Q: A leucine sits on a helix of the target, UPF0311 protein SZ64_09925 from Pseudomonadota, close to strands bearing a pair of histidines. The binder is a 71-residue minibinder with two helices.

Target sequence: MRLELALEMQLTLGPRMHIHMDGYTRGAVLIEAGTFHGPGISGRIVPGSGGDFPLVQEDGNGRFESQYLLETDDGAFILKRSTGIRHAPPEVVAKLLAREDVDPASYYMRMTPRFEAPAGPYEWLNRTIFVGVGQRNPNGSLFHFWKVV

Starting binder: NEEKKRQLEILKKAVKPLSKAEKALKKLRDGVASSGDSDEAMLEAIDAEIKPVRRAMMGVLILMEEIADSN

A model of the two together, with the target as the first chain:
């Protein structure tokens, strides 16, 4: 089995909110904007359609859940839901938060997006398994979604 | 914003000593655990010192995140 790059996505995130639970903290951040592109598919994130909700445990491991809408350039709407795992040494997390340049190999951010697309040119999203790689850049969060073929 | 940048720099500098302290305590714990001495009281004592260090470190990181994302 192989991985083929299917989508690149750049997100702009809003302010983070925190819900302090017993034993973990739930983060919440709304997606303010974004764009995506790949072979035969491109468009934008629908503003206000969703967000990212990371969970950070006391041992420093993070899980996150996201949901938001994609709108293709030709007007199709695609729902994206993802779950993922993020972790890094605390010193690396501090550098990222201080906006320093950080080697993406020094942290882990991986996810499994799922898509719901209408009949037509994007229908293949419904029948495909994806894995994703995330990183931070000056514009926010950058993701590459690879299809399993 | 220069005040946010200054605050983040100060907090970042606090993370490294906390991380080093946690790593040192974990190294001691791993050594006791692997020695074959089932010294449960010592392991519990070490874990009791690790927890507040982890909590403080995570608290600093959460505060940094709130400052970094404030508009």
């Amino acid at each position: 089995m192989r991985l083929e790059l299917a989508l690149e996505m750049q997100l702009t995130l809003g302010p983070r909110m925190h819900i302090h639970m017993d034993g973990y903290t739930r983060g919440a951040v709304l997606i303010e904007a974004g764009t995506f592109h790949g072979p035969g598919i491109s468009g934008r994130i629908v503003p206000g359609s969703g967000g990212d909700f990371p969970l950070v445990q006391e041992d420093g491991n993070g899980r996150f859940e996201s949901q938001y809408l994609l709108e293709t350039d030709d007007g199709a709407f695609i729902l994206k839901r993802s779950t993922g795992i993020r972790h890094a040494p605390p010193e690396v997390v501090a550098k990222l938060l201080a906006r320093e340049d950080v080697d993406p190999a020094s942290y882990y951010m991986r996810m499994t997006p799922r898509f719901e697309a209408p009949a037509g040119p994007y229908e293949w999203l419904n029948r495909t398994i994806f894995v994703g790689v995330g990183q931070r850049n000056p514009n926010g969060s950058l993701f590459h979604f690879w299809k399993v073929v | 914003n220069e005040e946010k940048k200054r605050q983040l720099e100060i907090l970042k500098k606090a993370v490294k000593p906390l991380s080093k302290a946690e790593k040192a305590l974990k190294k001691l714990r791993d050594g006791v655990a692997s020695s074959g001495d089932s010294d449960e009281a010592m392991l519990e004592a070490i874990d009791a010192e690790i927890k507040p260090v982890r909590r403080a470190m995570m608290g600093v990181l959460i505060l940094m995140e709130e400052i970094a994302d404030s508009n």

What kind of evidence is there?

A: Every structure and every effect on binding here comes from prediction, not laboratory measurement. Each variant is built on, and compared with, the best design so far. Substituted residues belong to the binder, and the partners they touch belong to the target.

Q: The starting design has no reliable pose, so its contacts are unknown. Do K12Y, E22Y and D69E make it stickier?

A: No, it is predicted to be less sticky. The pose stays uncertain, so contacts cannot explain why, and the starting design is retained.

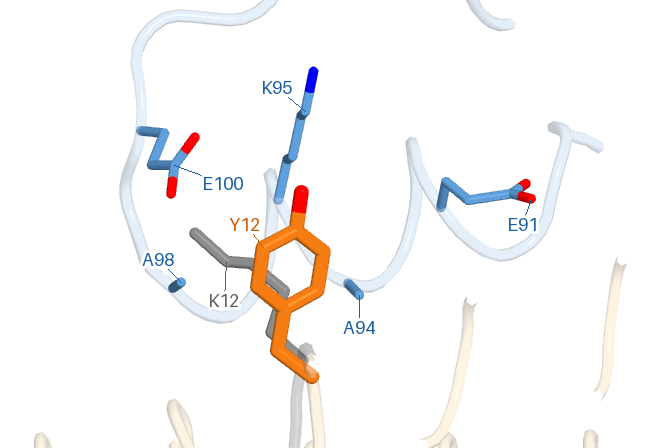
K12Y near target E91, A94, K95 and E100, with the old side chain gray, the new one orange and target residues blue. The close-ups each come from a single predicted structure, whose polar contacts are dashed; the text goes by what most predictions agree on, which may be fewer bonds.

Q: Are M58R, L61F and E65M, all on helix 2 of that unplaced binder, likely to hurt the interaction?

A: No, they are predicted to help, and all are kept. A defined pose appears. Binder R58 hydrogen-bonds to T25 and the backbone of M21 and Y24, while lying against G23, Y24 and E58. F61 nestles among D59, G60, P90, V93, A94 and L97, and M65 meets H18 and L97. A polar anchor beside two hydrophobic side chains plausibly matches this mixed surface, though their separate contributions are unknown.

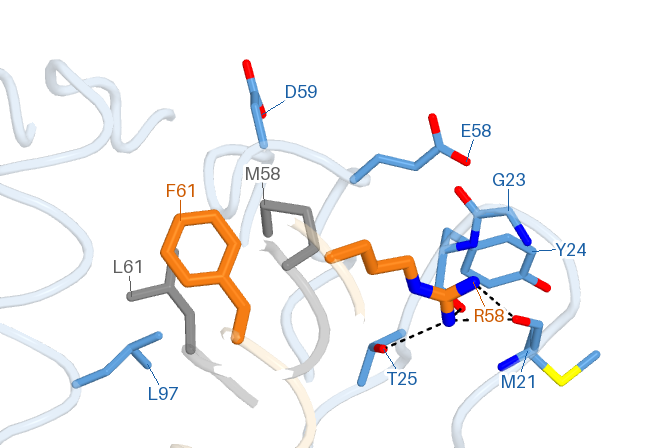
L61F and M58R with target M21, Y24, T25, E58 and L97.

Q: Binder K16 touches E91, S19 touches P90, and I62 touches H20. Is K16A with S19A and I62Y stronger, weaker or unchanged?

A: Weaker in the prediction, so it is dropped. A16 hardly reaches E91, while A19 and Y62 keep their partners. Binder R58 gains a salt bridge to target E58 but loses both backbone hydrogen bonds, perhaps displaced by the bulky tyrosine one turn away.

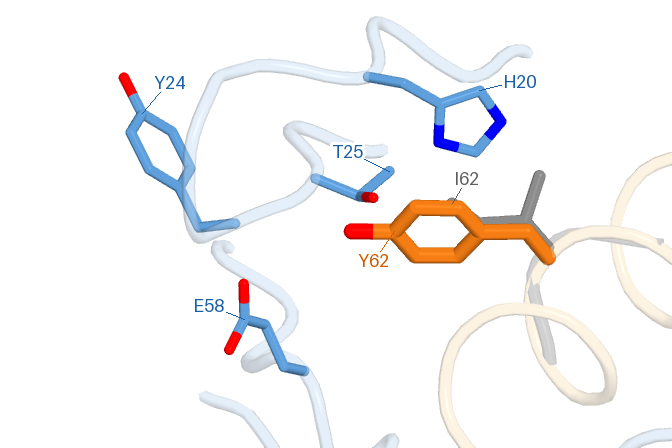
I62Y with target H20, Y24, T25 and E58.

Q: Binder M65 rests on H18 and L97, and A68 grazes L97 and R99. Is binding better after M65K and A68E?

A: It is predicted to be far worse, with no dependable pose, and both are discarded. Placing charges beside the target's hydrophobic L97 probably carries a high cost in shedding water.

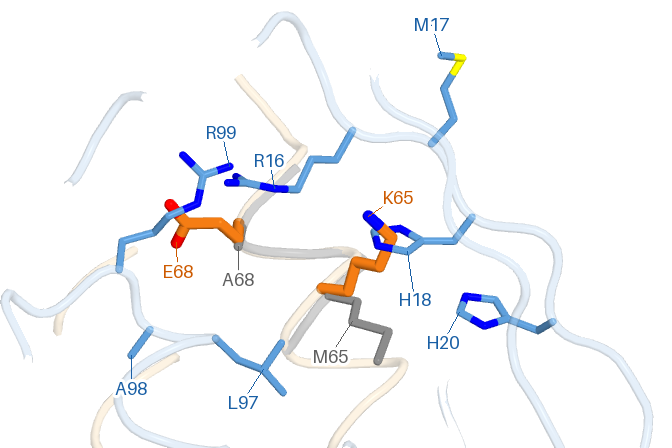
M65K and A68E overlaid on the earlier pose, near target H18, L97 and R99.

Q: Binder M64 lies on A94, L97 and A98. D69 touches R16, hydrogen-bonds to H18 and pairs with R99. Which describes M64I with D69E, stronger or weaker?

A: A stronger predicted binder, and both carry forward. I64 covers the same patch. E69 keeps the R99 salt bridge and trades H18 for a hydrogen bond to the R16 backbone, while binder M65 gains T25 and A68 gains A98. Glutamate's longer reach may let the helix settle more closely.

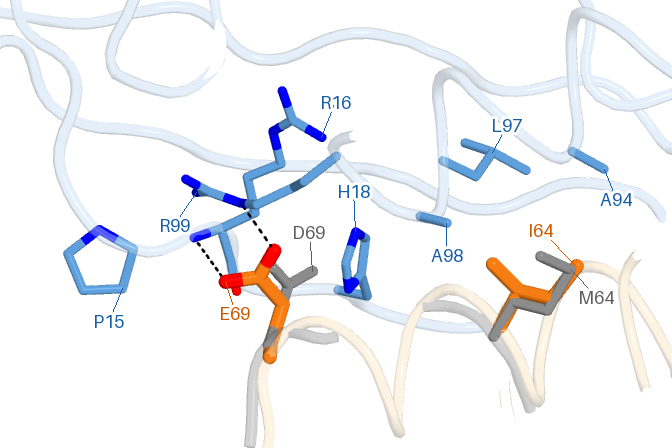
D69E and M64I with target R16, A94, L97, A98 and R99.

Q: Binder R58, F61 and I64 hold the contacts just described, and E66 hydrogen-bonds to H20. Do R58L, F61L, I64V and E66S make it stickier?

A: No, far less sticky in the prediction, and the set is rejected. The binder can no longer be placed reliably. Removing arginine's hydrogen bonding while shrinking three other contact residues probably leaves too little grip.

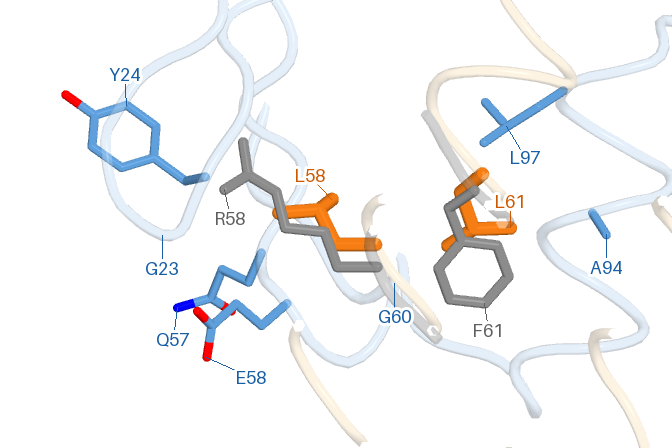
F61L and R58L with target Y24, E58, G60 and L97.

Q: Binder F61, I64 and M65 all touch L97, and A68 touches A98. Are F61T, I64D, M65S and A68L likely to hurt?

A: Yes, they are expected to hurt badly, and none is kept. No clear pose survives, probably because three hydrophobic side chains around target L97 become small and polar or charged.

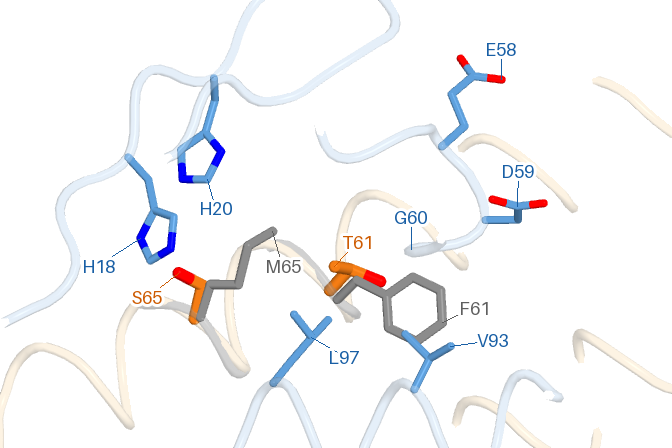
F61T and M65S overlaid on the earlier pose, near target H18, V93 and L97.

Q: Take the same three residues around target L97, plus binder P17, which has no steady partner. Where does P17A with F61K, I64M and M65E fall: stronger, weaker or unchanged?

A: Much weaker by prediction, again without a settled pose, so it is set aside. Methionine at 64 was compatible with a pose earlier, which points toward the charges at 61 and 65 as the likelier problem.

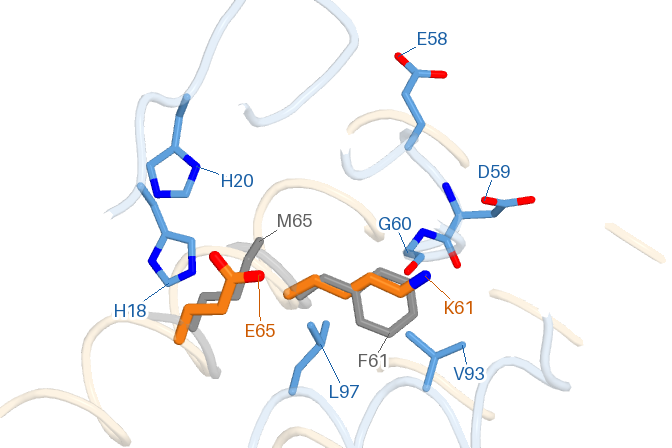
F61K and M65E overlaid on the earlier pose, near target H18, V93 and L97.

Q: Binder K16 touches E91, S19 touches P90, and E66 hydrogen-bonds to H20. Is binding better after K16A, S19P and E66D?

A: No, it is modelled as worse, and these are dropped. P19 and D66 keep their partners, but A16 loses E91. That loss may matter, as may a proline interrupting helix 1.

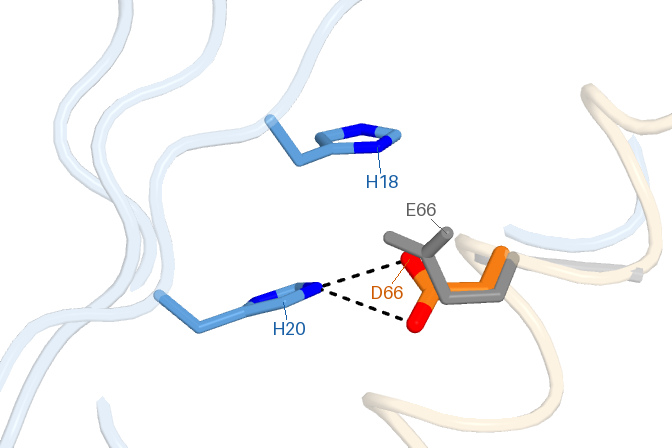
E66D beside target H18 and H20.

Q: Binder E3 has no steady partner, R58 bonds to the strand around Y24, F61 sits between G60 and L97, and I62 touches H20. Is E3L with R58L, F61Y and I62Y stronger or weaker?

A: Weaker, the prediction says, so nothing carries over. L3 stays free, Y61 hydrogen-bonds to the P90 backbone, and Y62 touches H18 and H20. L58 still lies against the target but cannot replace arginine's hydrogen bonds, and binder E66 loses its bond to H20. These losses seem to outweigh the gains, including a salt bridge from binder R55 to target D22.

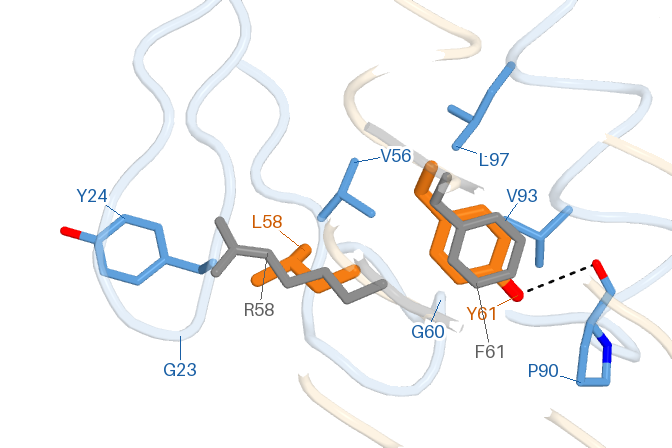
F61Y and R58L with target Y24, G60, P90 and L97.

Q: Binder S19 rests against P90. Does S19A alone make it stickier?

A: No, predicted stickiness is about equal, and serine stays. Alanine touches P90 too, so the hydroxyl appears dispensable in this design. The earlier setback that included S19A more likely came from K16A or I62Y.

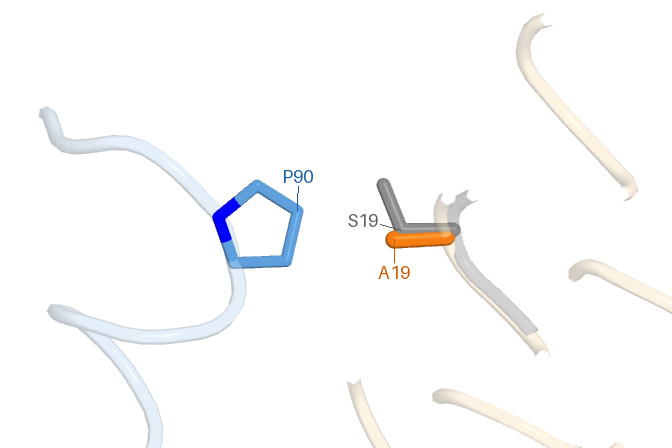
S19A beside target P90.

Q: Binder E9 sits near the like-charged E100, M57 touches P90, I62 touches H20, and E69 engages R16 and R99. Are E9D, M57Y, I62Y and E69Q likely to hurt?

A: Yes, severely in the prediction, and they are discarded. The pose becomes uncertain. Glutamine cannot form the salt bridge, and two tyrosines may crowd the interface, but the effects cannot be separated.

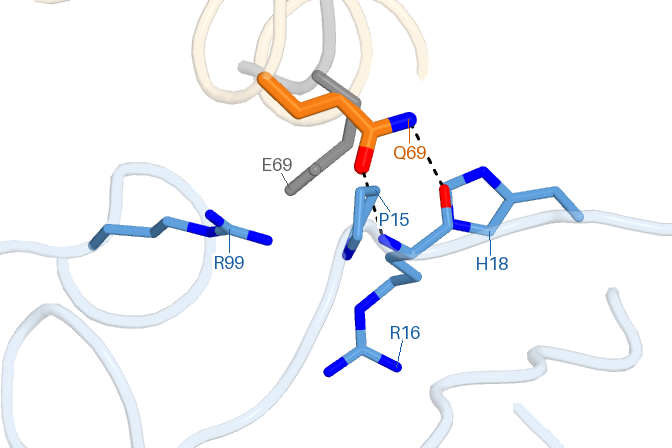
E69Q near target P15, R16, H18 and R99.

Q: Binder E69 bonds to the R16 backbone and pairs with R99. Is E69L alone stronger, weaker or unchanged?

A: A weaker predicted binder, so glutamate stays. Leucine touches R16 and H18 but makes neither polar interaction, and binder F61 loses P90. This single change suggests that the target's arginines prefer an acidic partner.

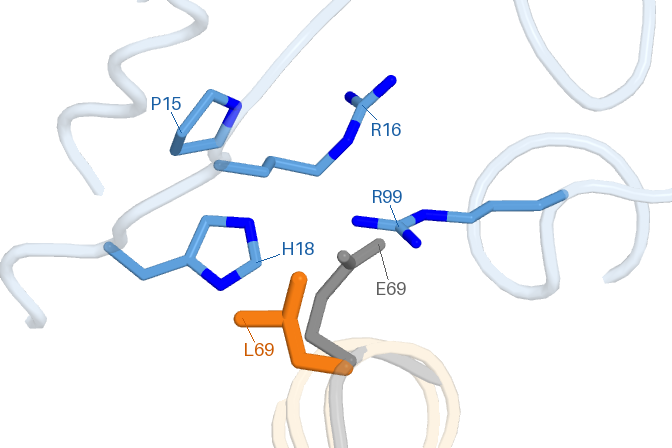
E69L near target P15, R16, H18 and R99.

Q: Binder K12 lies on A94 and K95 and forms a salt bridge with E100. E22, E40 and A56 have no steady partners. Is binding better after K12Y, E22Y, E40P and A56S?

A: Better, yes, as predicted, and all four are kept. Y12 hydrogen-bonds to E100 and extends the packing to A98, while the other three make no steady contact. Binder R54 gains a salt bridge to E58, and M57 reaches D59. The ring may cover the target helix better, though no substitution is isolated. K12Y and E22Y also appeared in the first, unsuccessful variant, so context may matter.

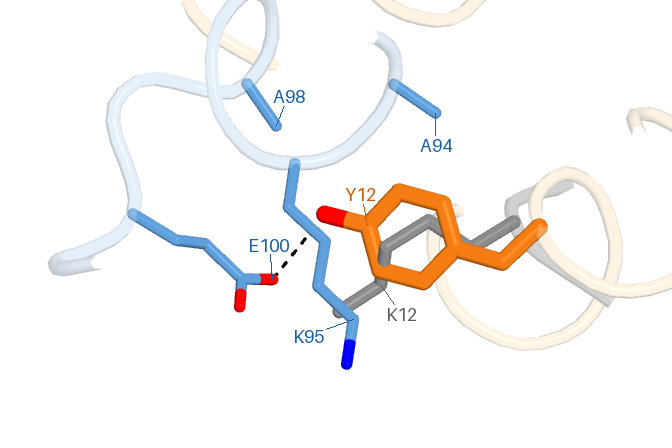
K12Y with target A94, K95, A98 and E100.

Q: Binder L8 touches A98, Y12 spans A94 to E100, F61 lies beside L97, and E69 now pairs with both R16 and R99. Is L8I with Y12I, F61Y and E69L stronger or weaker?

A: Far weaker in the prediction, and it is rejected. I8 only brushes the target, I12 loses A98 and E100, and L69 loses both salt bridges. Y61 adds hydrogen bonds to the D59 and P90 backbone, apparently too little compensation.

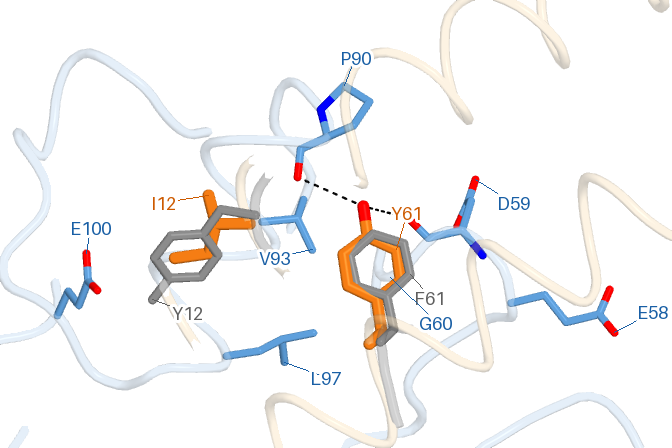
F61Y and Y12I with target D59, P90, L97 and E100.

Q: Binder K23 has no steady partner, and R54 pairs with E58. Do K23R and R54N make it stickier?

A: No, less sticky is the prediction, so both are dropped. R23 just grazes P90, and N54 scarcely reaches E58. Losing a positive charge beside that acidic loop is the likely cost.

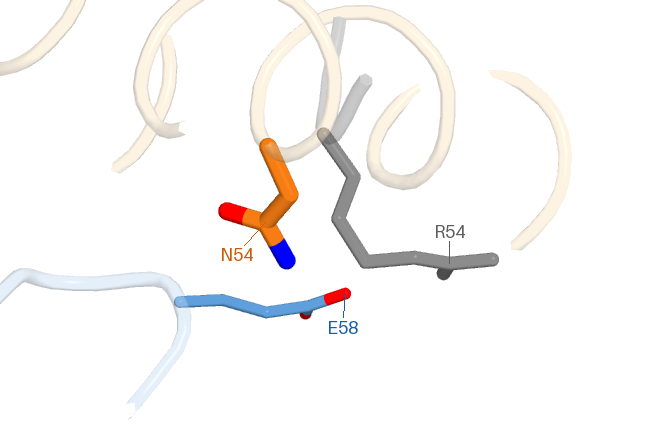
R54N beside target E58.

Q: Binder M57 touches D59, I62 touches H20, and E66 hydrogen-bonds to H18 and H20. Are M57Y, I62T and E66H likely to hurt?

A: Yes, the predicted harm is large, and none is kept. Y57 touches E58 and D59, but T62 and H66 largely let go of the histidines. Binder R54 also loses its salt bridge, and R58 its Y24 backbone bond. Several polar contacts failing together probably explains the drop.

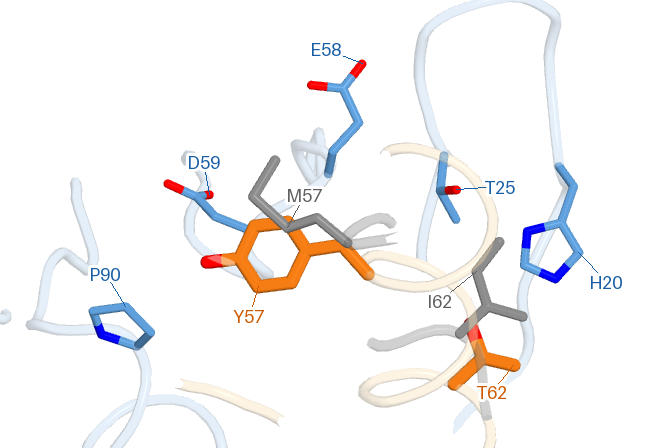
M57Y and I62T with target H20, E58 and D59.

Q: Binder S19 touches P90, and E66 bridges H18 and H20. Sort S19F with E66N: stronger, weaker or unchanged?

A: Weaker by prediction, and it is set aside. F19 gains no new partner, N66 bonds only to H20, and binder E69 loses packing against P15 and R99. The shorter, neutral amide seems less able to span both histidines.

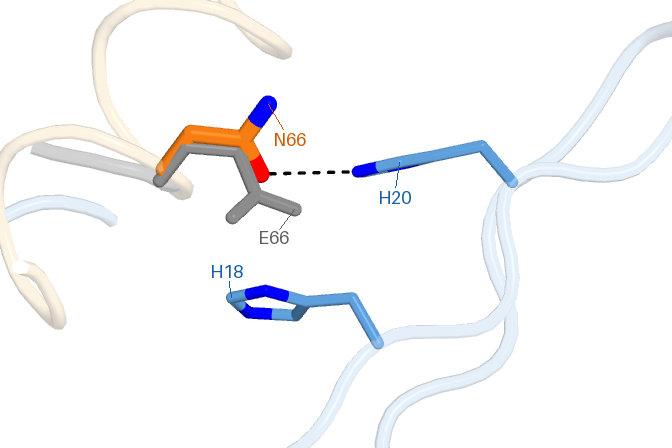
E66N beside target H18 and H20.

Q: Binder G59, on helix 2, has no steady partner. Is binding better after G59P?

A: Yes, it is predicted to be better, and proline is kept. It makes no steady contact either, but binder R54 gains target D59, and binder E9 no longer sits close to E100. Proline usually disrupts helices, so the contacts explain little here; it may bend this one into a better fit.

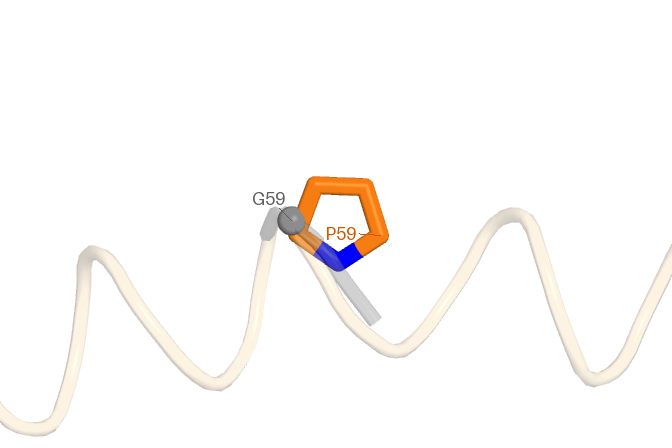
G59P on the binder, with no target residue close enough to draw.

Q: Which design comes out best overall?

A: The one with G59P, which has a confident modelled interface and is predicted to bind far better than the start. It carries K12Y, E22Y, E40P, A56S, M58R, G59P, L61F, M64I, E65M and D69E. In this complex, binder Y22 also reaches D59 and P90, while S19 and K23 engage E91.

Final binder: NEEKKRQLEILYKAVKPLSKAYKALKKLRDGVASSGDSDPAMLEAIDAEIKPVRRSMRPVFILIMEIAESN

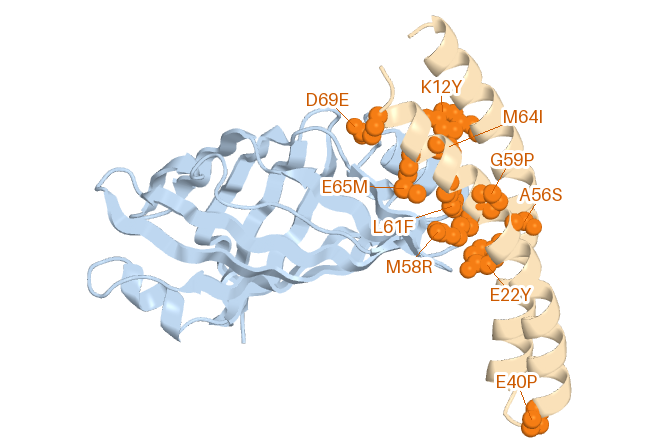
The final complex, with the target pale blue, the binder pale orange and side chains differing from the start as orange spheres.

Q: What does this target want from a binder?

A: The predictions favor a hydrophobic center with polar anchors around it. Binder F61, I64 and M65 surround target L97, with A68 and helix 1's L8, Y12 and V15 covering more of that target helix. Arginine at binder 58 hydrogen-bonds to the strand around Y24, and arginine at 54 pairs with target E58. Glutamate at binder 66 spans the histidines, and glutamate at 69 meets target R16 and R99. Proline at binder 59 helps, apparently indirectly.

The predictions disfavor charged or small polar residues in the center, tyrosine at binder 57 or 62, and neutral replacements for the charged anchors. Most of this evidence comes from combined substitutions; the preferences for binder E69 and P59 are the ones supported by single changes.